A tryptophan on a strand near the C-terminus is the landmark of this binding site on a DUF306 domain-containing protein from Corynebacterium. The site also takes in neighboring strands and a loop that mixes acidic, polar and aliphatic side chains.

Target sequence: MNRTHLAATSVLPLALLLTACGSDIVKMTDSTWLVSDIYTAPNEQHAISDLVISQPSLDFGKSSLTGYSGCVPFTGRAEFFLNGEKSSVLDANYMTLSALDFDKLPDDCQGQELIVHEQLVDLLPGSFDISRTSASEILLTSDVDELDRPSIRLISWIAPTP

Starting minibinder, 67 residues: QKQAIPPENRPFMTRWFGKKIDLLIRRLRARGVEVPDDPLEIDESTMTAAERHFYQNFKLRVRLMAQ

Co-folded model of the target and the binder:
Amino acid sequence: MNRTHLAATSVLPLALLLTACGSDIVKMTDSTWLVSDIYTAPNEQHAISDLVISQPSLDFGKSSLTGYSGCVPFTGRAEFFLNGEKSSVLDANYMTLSALDFDKLPDDCQGQELIVHEQLVDLLPGSFDISRTSASEILLTSDVDELDRPSIRLISWIAPTP
Amino acid sequence: QKQAIPPENRPFMTRWFGKKIDLLIRRLRARGVEVPDDPLEIDESTMTAAERHFYQNFKLRVRLMAQ
Repeated sequence: MNRTHLAATSVLPLALLLTACGSDIVKMTDSTWLVSDIYTAPNEQHAISDLVISQPSLDFGKSSLTGYSGCVPFTGRAEFFLNGEKSSVLDANYMTLSALDFDKLPDDCQGQELIVHEQLVDLLPGSFDISRTSASEILLTSDVDELDRPSIRLISWIAPTP
Repeated sequence: QKQAIPPENRPFMTRWFGKKIDLLIRRLRARGVEVPDDPLEIDESTMTAAERHFYQNFKLRVRLMAQ
């Protein structure tokens, strides 16, 4: 009676598991994120008006937020979570924003620029689901008890490669 | 073919900057400002705070694209 050798193993399916799915996404910390849309109410226009000369933007740090409202820069504190547990900004699907501090509004902040500024002042403090709609696009959805939750669409600000 | 930067954002950025620099120039002319032929030479003291913020980003992007 011969024992057949049973220990032959190909331990690692190569390359297919690791490199084919490489990170093509723009990391939250690696880009300025332009605010392309603010959804606050059903059936209202959500795209930032073409009359807003300087696009609102967000920049994420490890525990911080900085940005531009359309009128002024601002700063804030950010905490990041993955499935209810604290996580890095790079792994998170949820965040809380607090301690929002907007610079003093200049007298020349008017019209559509003021409207967008006020929308962000109202929306940014709070908690958000973070979802990826593409490699270079993020949707922040306010975690509030409303039927139509407010959301903010962000697109990556990427310069052409030198 | 494949780019180092996601290609879906390049056309938006190009059209967006073009629209915004045109808007800036129209606002300046409406206020009586003489606008030079070179858009990189506009006097920033004639701008609102938001216009200046855009313009600084515009100049930075033009320099990066020229390299």

The structures here are computed, not measured, so every effect on binding is a prediction. The binder's helix 1 runs from that tryptophan, Trp157, to the target's Asp50–Gln55 loop, and helix 2 meets both regions as well. Each design is compared with the parent, the best sequence up to that point.

## Design 1: A4R

Ala4, in the binder's N-terminal loop, has no consistent contact with the target. With arginine in its place, the design ranks about level with the parent and is not kept. Arg4 finds no lasting partner either, which probably explains the result, and binder Pro6 loses its contact with target Ser136.

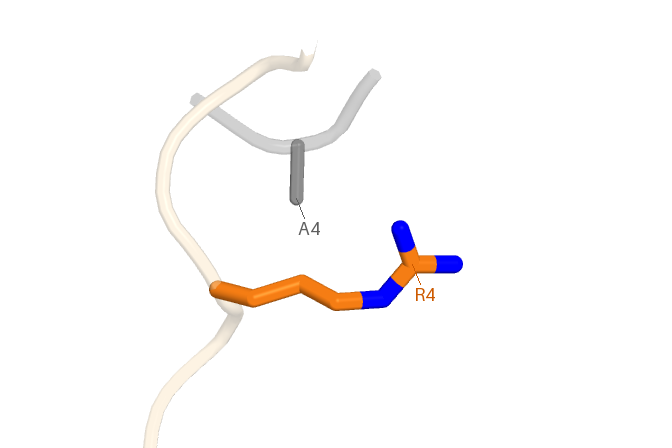
A4R, with the old binder laid onto the new pose; close-ups show old side chains in gray, new ones in orange and target residues in blue, though none is near enough to draw here. In every panel, a dashed line is a polar contact in that particular model; the discussion ignores those that don't recur across predictions.

## Design 2: F17I and A50G

Binder Phe17, in helix 1, rests against target Trp157, while Ala50, in helix 2, grazes the target's Ile53, Ser54, Tyr68, Gly70 and Glu113. Shrinking both decreases predicted affinity, and the parent stands. Ile17 still meets Trp157, and Gly50 keeps the faint contacts except for Glu113. The lost aromatic ring or glycine's low helix propensity could be responsible.

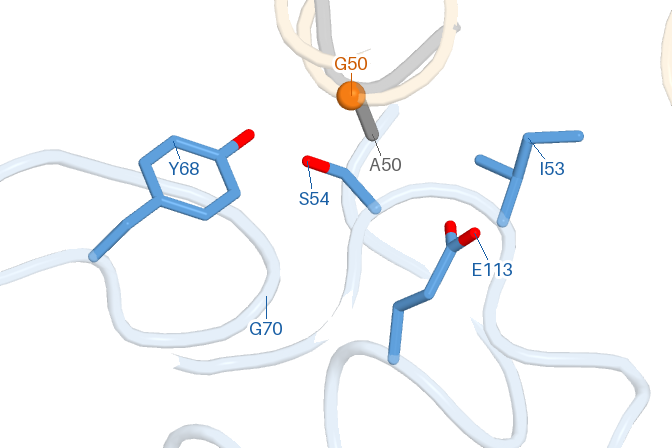
A50G beside target Ile53, Ser54, Tyr68, Gly70 and Glu113.

## Design 3: I5Y

Ile5 of the binder's N-terminal loop lies against target Ile158 and Pro160. The calculation is indifferent to tyrosine here, so isoleucine stays. Tyr5 retains only Ile158, and the salt bridge from binder Lys19 to target Asp50 disappears, suggesting that neither lost contact is decisive in this parent.

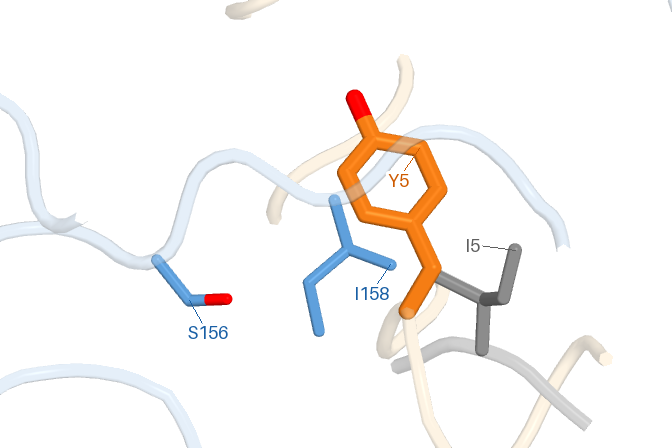
I5Y near target Ser156 and Ile158, with the old binder laid onto the new pose.

## Design 4: F17I and H53R

Binder Phe17, which contacts target Trp157, is mutated along with His53 of helix 2, which hydrogen-bonds to target Ser54 and leans on Tyr68. Predicted affinity hardly moves, and neither mutation is kept. Ile17 and Arg53 hold the aromatic partners, but the Ser54 bond is lost, as is the bond from binder Asn9 to target Ser136. This hints that A50G causes the decline in design 2, although H53R could be offsetting a cost of F17I.

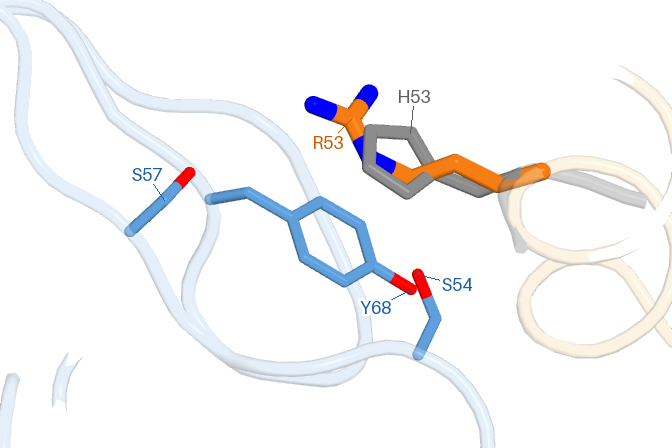
H53R with target Ser54, Ser57 and Tyr68.

## Design 5: F54V

Phe54, in the binder's helix 2, covers Ile53 and Ser54 of the target loop. The valine design ranks far worse and is dropped. Val54 reaches the same residues, but the pose shifts: binder Arg27 comes against target Ile53, and binder Pro6 leaves target Ser136. A small, β-branched side chain probably cannot fill the ring's space without repositioning the binder, and it also suits a helix less well.

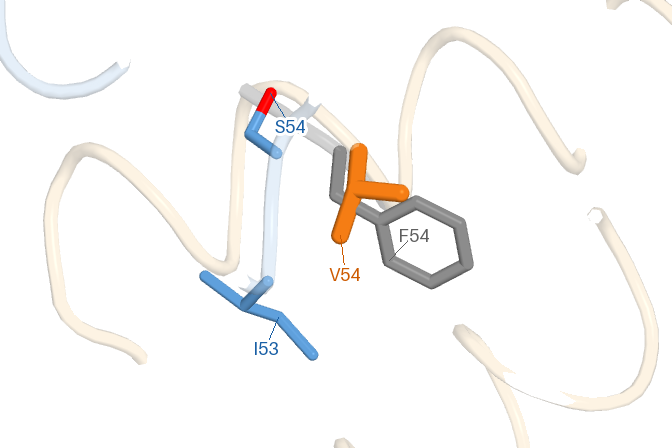
F54V against target Ile53 and Ser54.

## Design 6: A4R and A50P

Two binder alanines change: Ala4, which lacks a steady partner, and Ala50, which skims the target around Gly70 and Glu113. The ranking is essentially unchanged, as is the parent. Arg4 brushes target Ile158, and Pro50 settles against target Cys71 and Glu113. Proline is probably tolerated because it falls in the first turn of helix 2, where its missing amide hydrogen matters little.

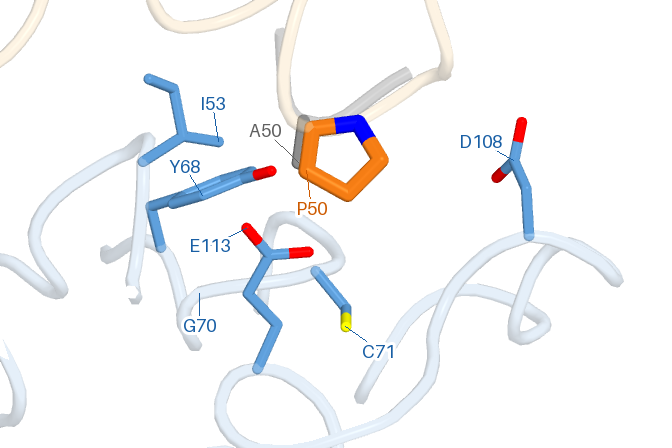
A50P among target Ile53, Tyr68, Gly70, Cys71, Asp108 and Glu113.

## Design 7: R27Y

Binder Arg27, in helix 1, forms a salt bridge with target Glu113 and a hydrogen bond to the backbone of target Leu51. Tyrosine is disfavored by the calculation, so arginine remains. Tyr27 makes only glancing contact with Leu51. The likely cost is the loss of a positive, flexible hydrogen-bond donor that serves both partners at once.

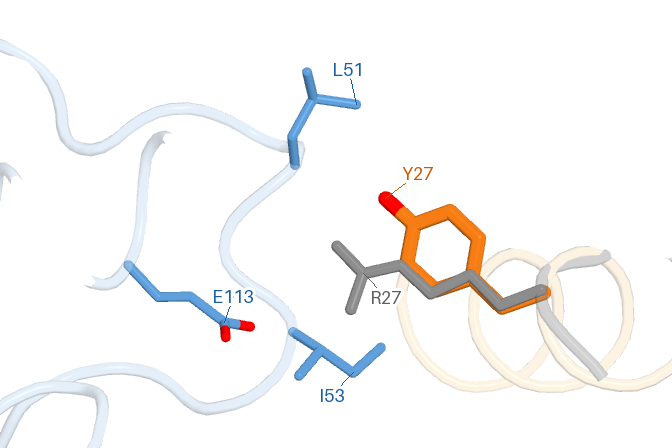
R27Y with target Leu51, Ile53 and Glu113.

## Design 8: R27H and H53V

These mutations replace binder Arg27, the partner of target Leu51 and Glu113, and binder His53, the partner of target Ser54 and Tyr68. Predicted affinity decreases sharply, and the parent is retained. No reliable bound arrangement emerges, so new contacts cannot be assigned. Removing polar anchors from both helices is a plausible cause, but the share of each is unknown.

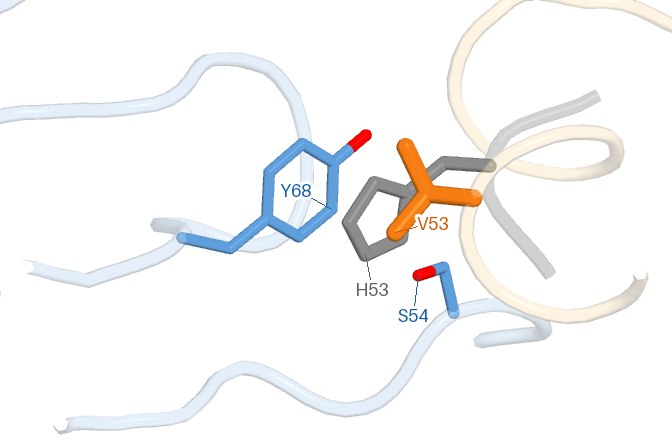
H53V with target Ser54 and Tyr68.

## Design 9: A50P

Binder Ala50, with its light contacts around target Gly70 and Glu113, now changes alone. The design ranks alongside the parent and does not replace it. Pro50 again meets target Cys71 and Glu113, while binder Pro6 loses target Ser136. Closer packing at this spot appears to bring no net benefit.

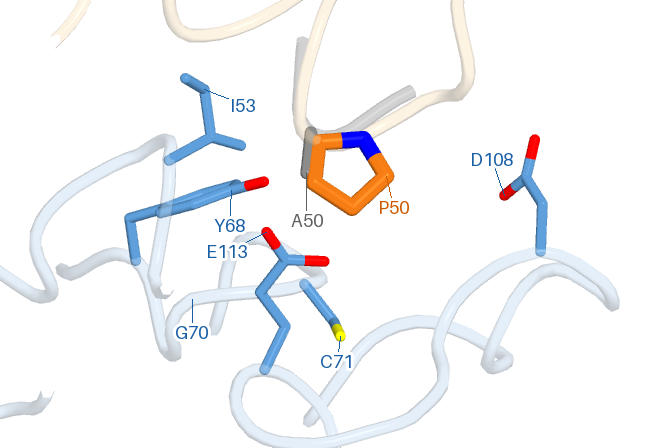
A50P beside target Ile53, Tyr68, Gly70, Cys71, Asp108 and Glu113.

## Design 10: R10D

Arg10, early in the binder's helix 1, makes no persistent target contact. Reversing its charge leaves predicted affinity about the same, and the mutation is set aside. Asp10 is likewise unengaged, which may explain the tolerance. The pose nevertheless shifts, separating binder Pro6 from target Ser136 and breaking the Asn9 hydrogen bond to that serine and the Lys19 salt bridge to target Asp50.

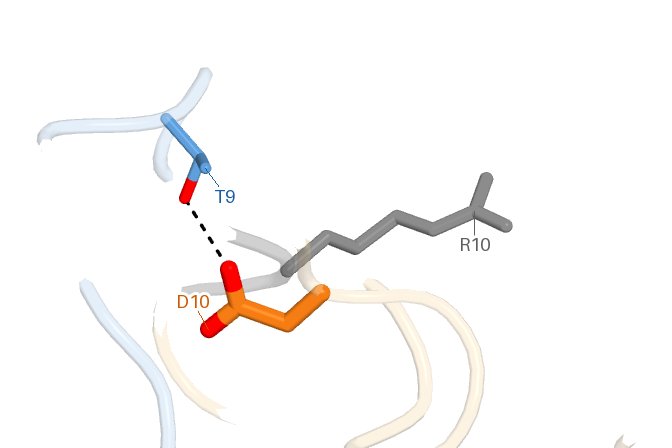
R10D and target Thr9, with the old binder laid onto the new pose.

## Design 11: F12W and W16K

In the binder's helix 1, Phe12 touches target Ile155, while Trp16 hydrogen-bonds to target Gln55 and lies against it and Trp157. The double mutation ranks better and becomes the parent. In a shifted pose, Trp12 spreads across target Leu34, Ser36, Gln55 and Ile155, and Lys16 forms a salt bridge with target Asp50. Binder Arg10 gains the target's Ser156 backbone and Ala159, while Pro6 and Asn9 release target Ser136. Broader aromatic coverage and charge pairing may both help, but their effects are not separated.

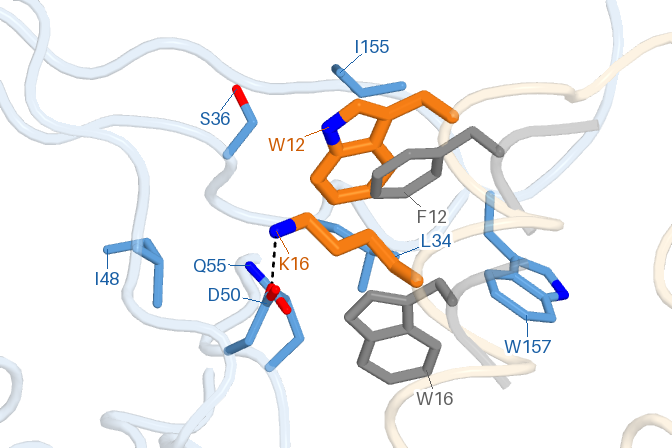
F12W and W16K with target Leu34, Ser36, Ile48, Asp50, Gln55, Ile155 and Trp157.

## Design 12: A4R

Binder Ala4 still has no regular partner in the new parent. With arginine there, predicted affinity increases, and the mutation is carried forward. Arg4 makes a backbone-to-backbone hydrogen bond with target Ala159 and lies along Thr161 and Pro162. Binder Lys2 bonds through its backbone to Thr161, and Gln3 meets target Ile158, although Arg10 gives up its recent contacts and binder Ala49 leaves target Pro106.

The gain seems to come from pairing the binder's N-terminus with the target's C-terminal tail, since no new salt bridge appears. The same mutation is neutral in design 1, so its value apparently depends on the changes at positions 12 and 16.

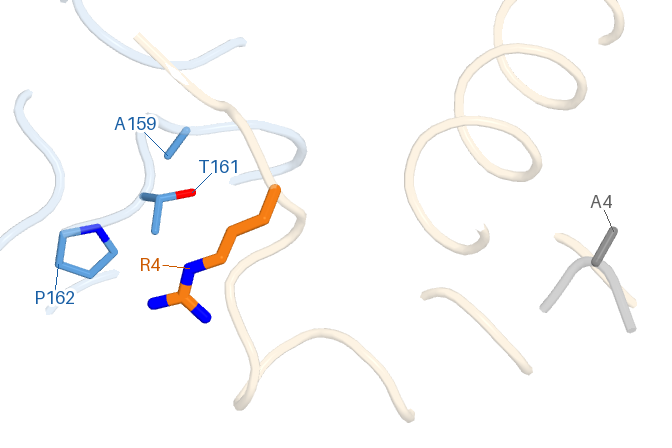
A4R with target Ala159, Thr161 and Pro162, the old binder laid onto the new pose.

## Design 13: I5V and K20R

Binder Ile5 now sits against target Trp157. Lys20, in helix 1, contacts target Ile53 and hydrogen-bonds to Gln55 and the Val52 backbone. The calculation disfavors this pair of mutations, and neither is kept. Val5 loses Trp157 and only brushes target Ala159. Arg20 preserves the lysine's contacts and adds bonds to the backbone of target Ser49 and Asp50, so the shorter residue at position 5 is the likelier liability.

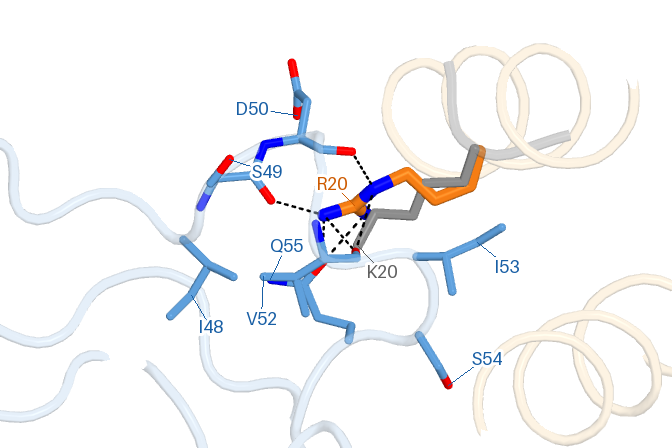
K20R along the target loop, including Ser49, Asp50, Val52, Ile53 and Gln55.

## Design 14: R61F

Arg61, in the binder's helix 2, lies against target Trp157. Phenylalanine is favored by the calculation, and this design becomes the parent. Phe61 itself only grazes Trp157, while binder Pro6 gains contact with that ring and Lys16 loses a hydrogen bond to the target's Ile48 backbone. The contacts do not clearly explain the result, though removing a charge beside a hydrophobic patch may help.

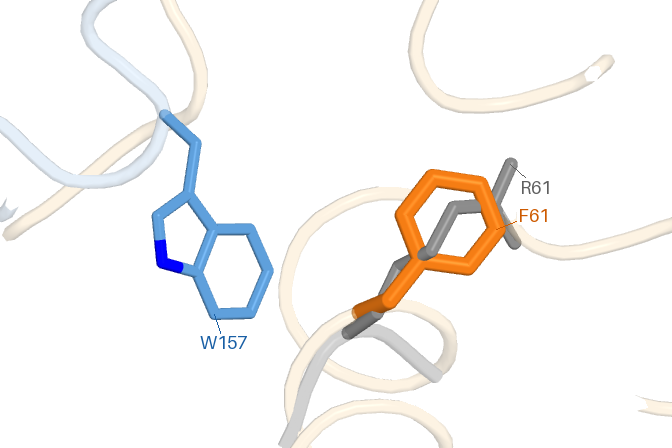
R61F next to target Trp157.

## Design 15: K20R

Binder Lys20, which engages target Val52, Ile53 and Gln55, is now mutated alone. Predicted affinity holds about steady, so lysine stays. Arg20 again adds bonds to the backbone of target Ser49 and Asp50, and binder Leu24 and Phe61 close onto target Ile53 and Trp157, respectively. Desolvation may cancel the value of the extra bonds. The result points further toward I5V as the cost in design 13, although the parents differ.

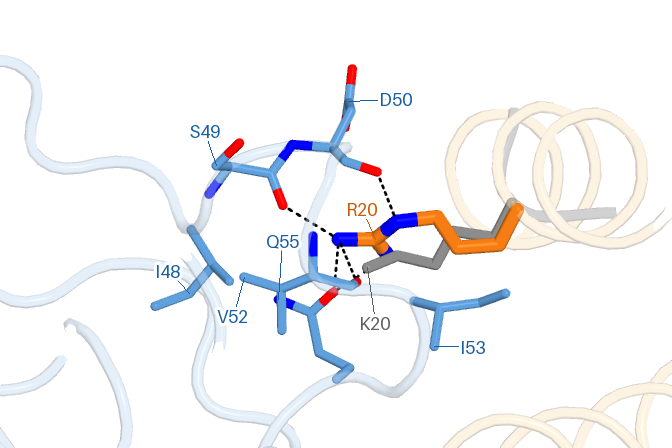
K20R with target Ile48, Ser49, Asp50, Val52, Ile53 and Gln55.

## Design 16: Q3L and L60S

Gln3 of the binder's N-terminal loop touches target Ile158, and Leu60 of helix 2 contacts both Trp157 and Ile158. The design ranks about equal to the parent, which is retained. Leu3 extends to target Pro160, whereas Ser60 keeps only a faint contact with Trp157. Binder Phe61 moves against that tryptophan as Pro6 leaves it. A hydrophobic gain may balance a loss, or both mutations may matter little.

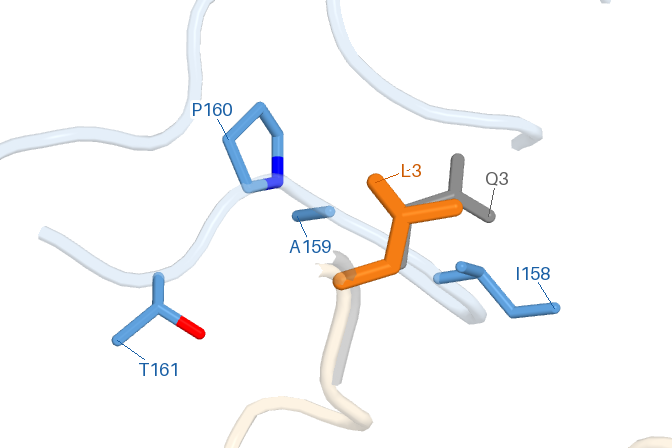
Q3L beside target Ile158, Ala159, Pro160 and Thr161.

## Design 17: W12F and A50M

Binder Trp12 covers target Leu34, Ser36 and Ile155, while Ala50 still sits loosely near target Gly70 and Glu113. The calculation shows no clear preference, and the parent stands. Phe12 loses Leu34, but Met50 reaches target Cys71, Pro106, Asp108, Cys109 and Glu113. Among other adjustments, binder Thr48 gains a hydrogen bond to Asp108, and binder Glu51 leaves target Ile53. Methionine could be compensating for the smaller ring, but neither mutation is tested alone.

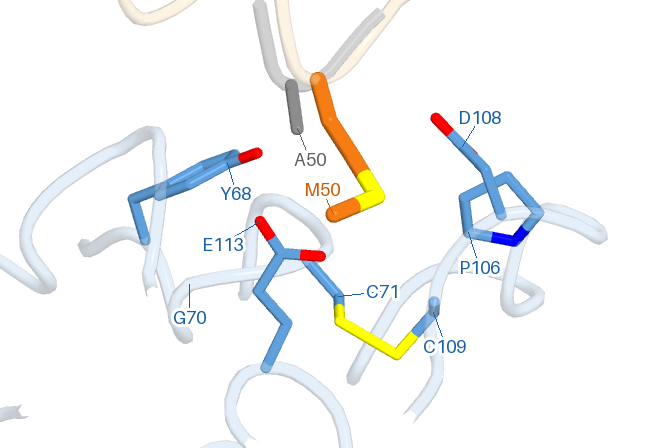
A50M among target Tyr68, Gly70, Cys71, Pro106, Asp108, Cys109 and Glu113.

## The resulting binder

Design 14 is the best overall. It carries A4R, F12W, W16K and R61F, ranks far better than the starting binder, and has a confidently predicted interface.

Final sequence: QKQRIPPENRPWMTRKFGKKIDLLIRRLRARGVEVPDDPLEIDESTMTAAERHFYQNFKLFVRLMAQ

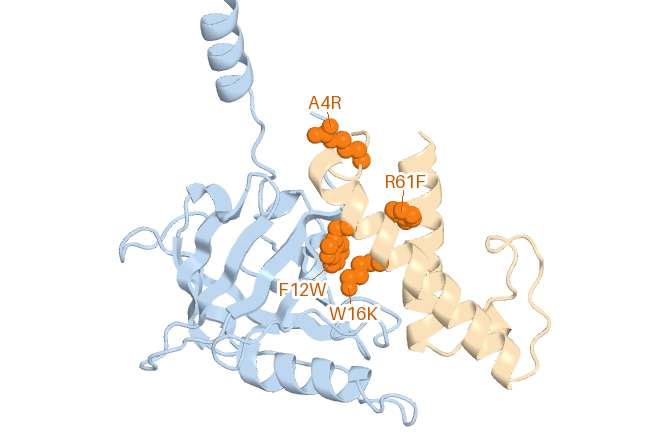
The final complex, with the target in pale blue, the binder in pale orange and the side chains that differ from the start as orange spheres.

## What the predictions favor

At the target's Asp50–Gln55 loop, the predictions favor a large aromatic residue at binder position 54, over target Ile53 and Ser54, and arginine at 27, linking the target's Leu51 backbone to Glu113. Binder His53 and a basic residue at 20, either lysine or arginine, add hydrogen bonds to this loop. Tryptophan at 12 and lysine at 16 are favored as a pair, the first covering the target's strands and the second facing Asp50.

Around target Trp157, the preferred surface is largely nonpolar, built from binder Ile5, Pro6, Met13, Phe17 and Leu60, with phenylalanine favored over arginine at 61. Once Trp12 and Lys16 are present, arginine at 4 is also favored, and the binder's N-terminal backbone pairs with the target's tail.

The calculations argue against valine at 54 and tyrosine at 27, and against the combinations R27H with H53V, F17I with A50G, and I5V with K20R. Extra contacts alone, as made by Pro50 or Arg20 of the binder, do not increase predicted affinity.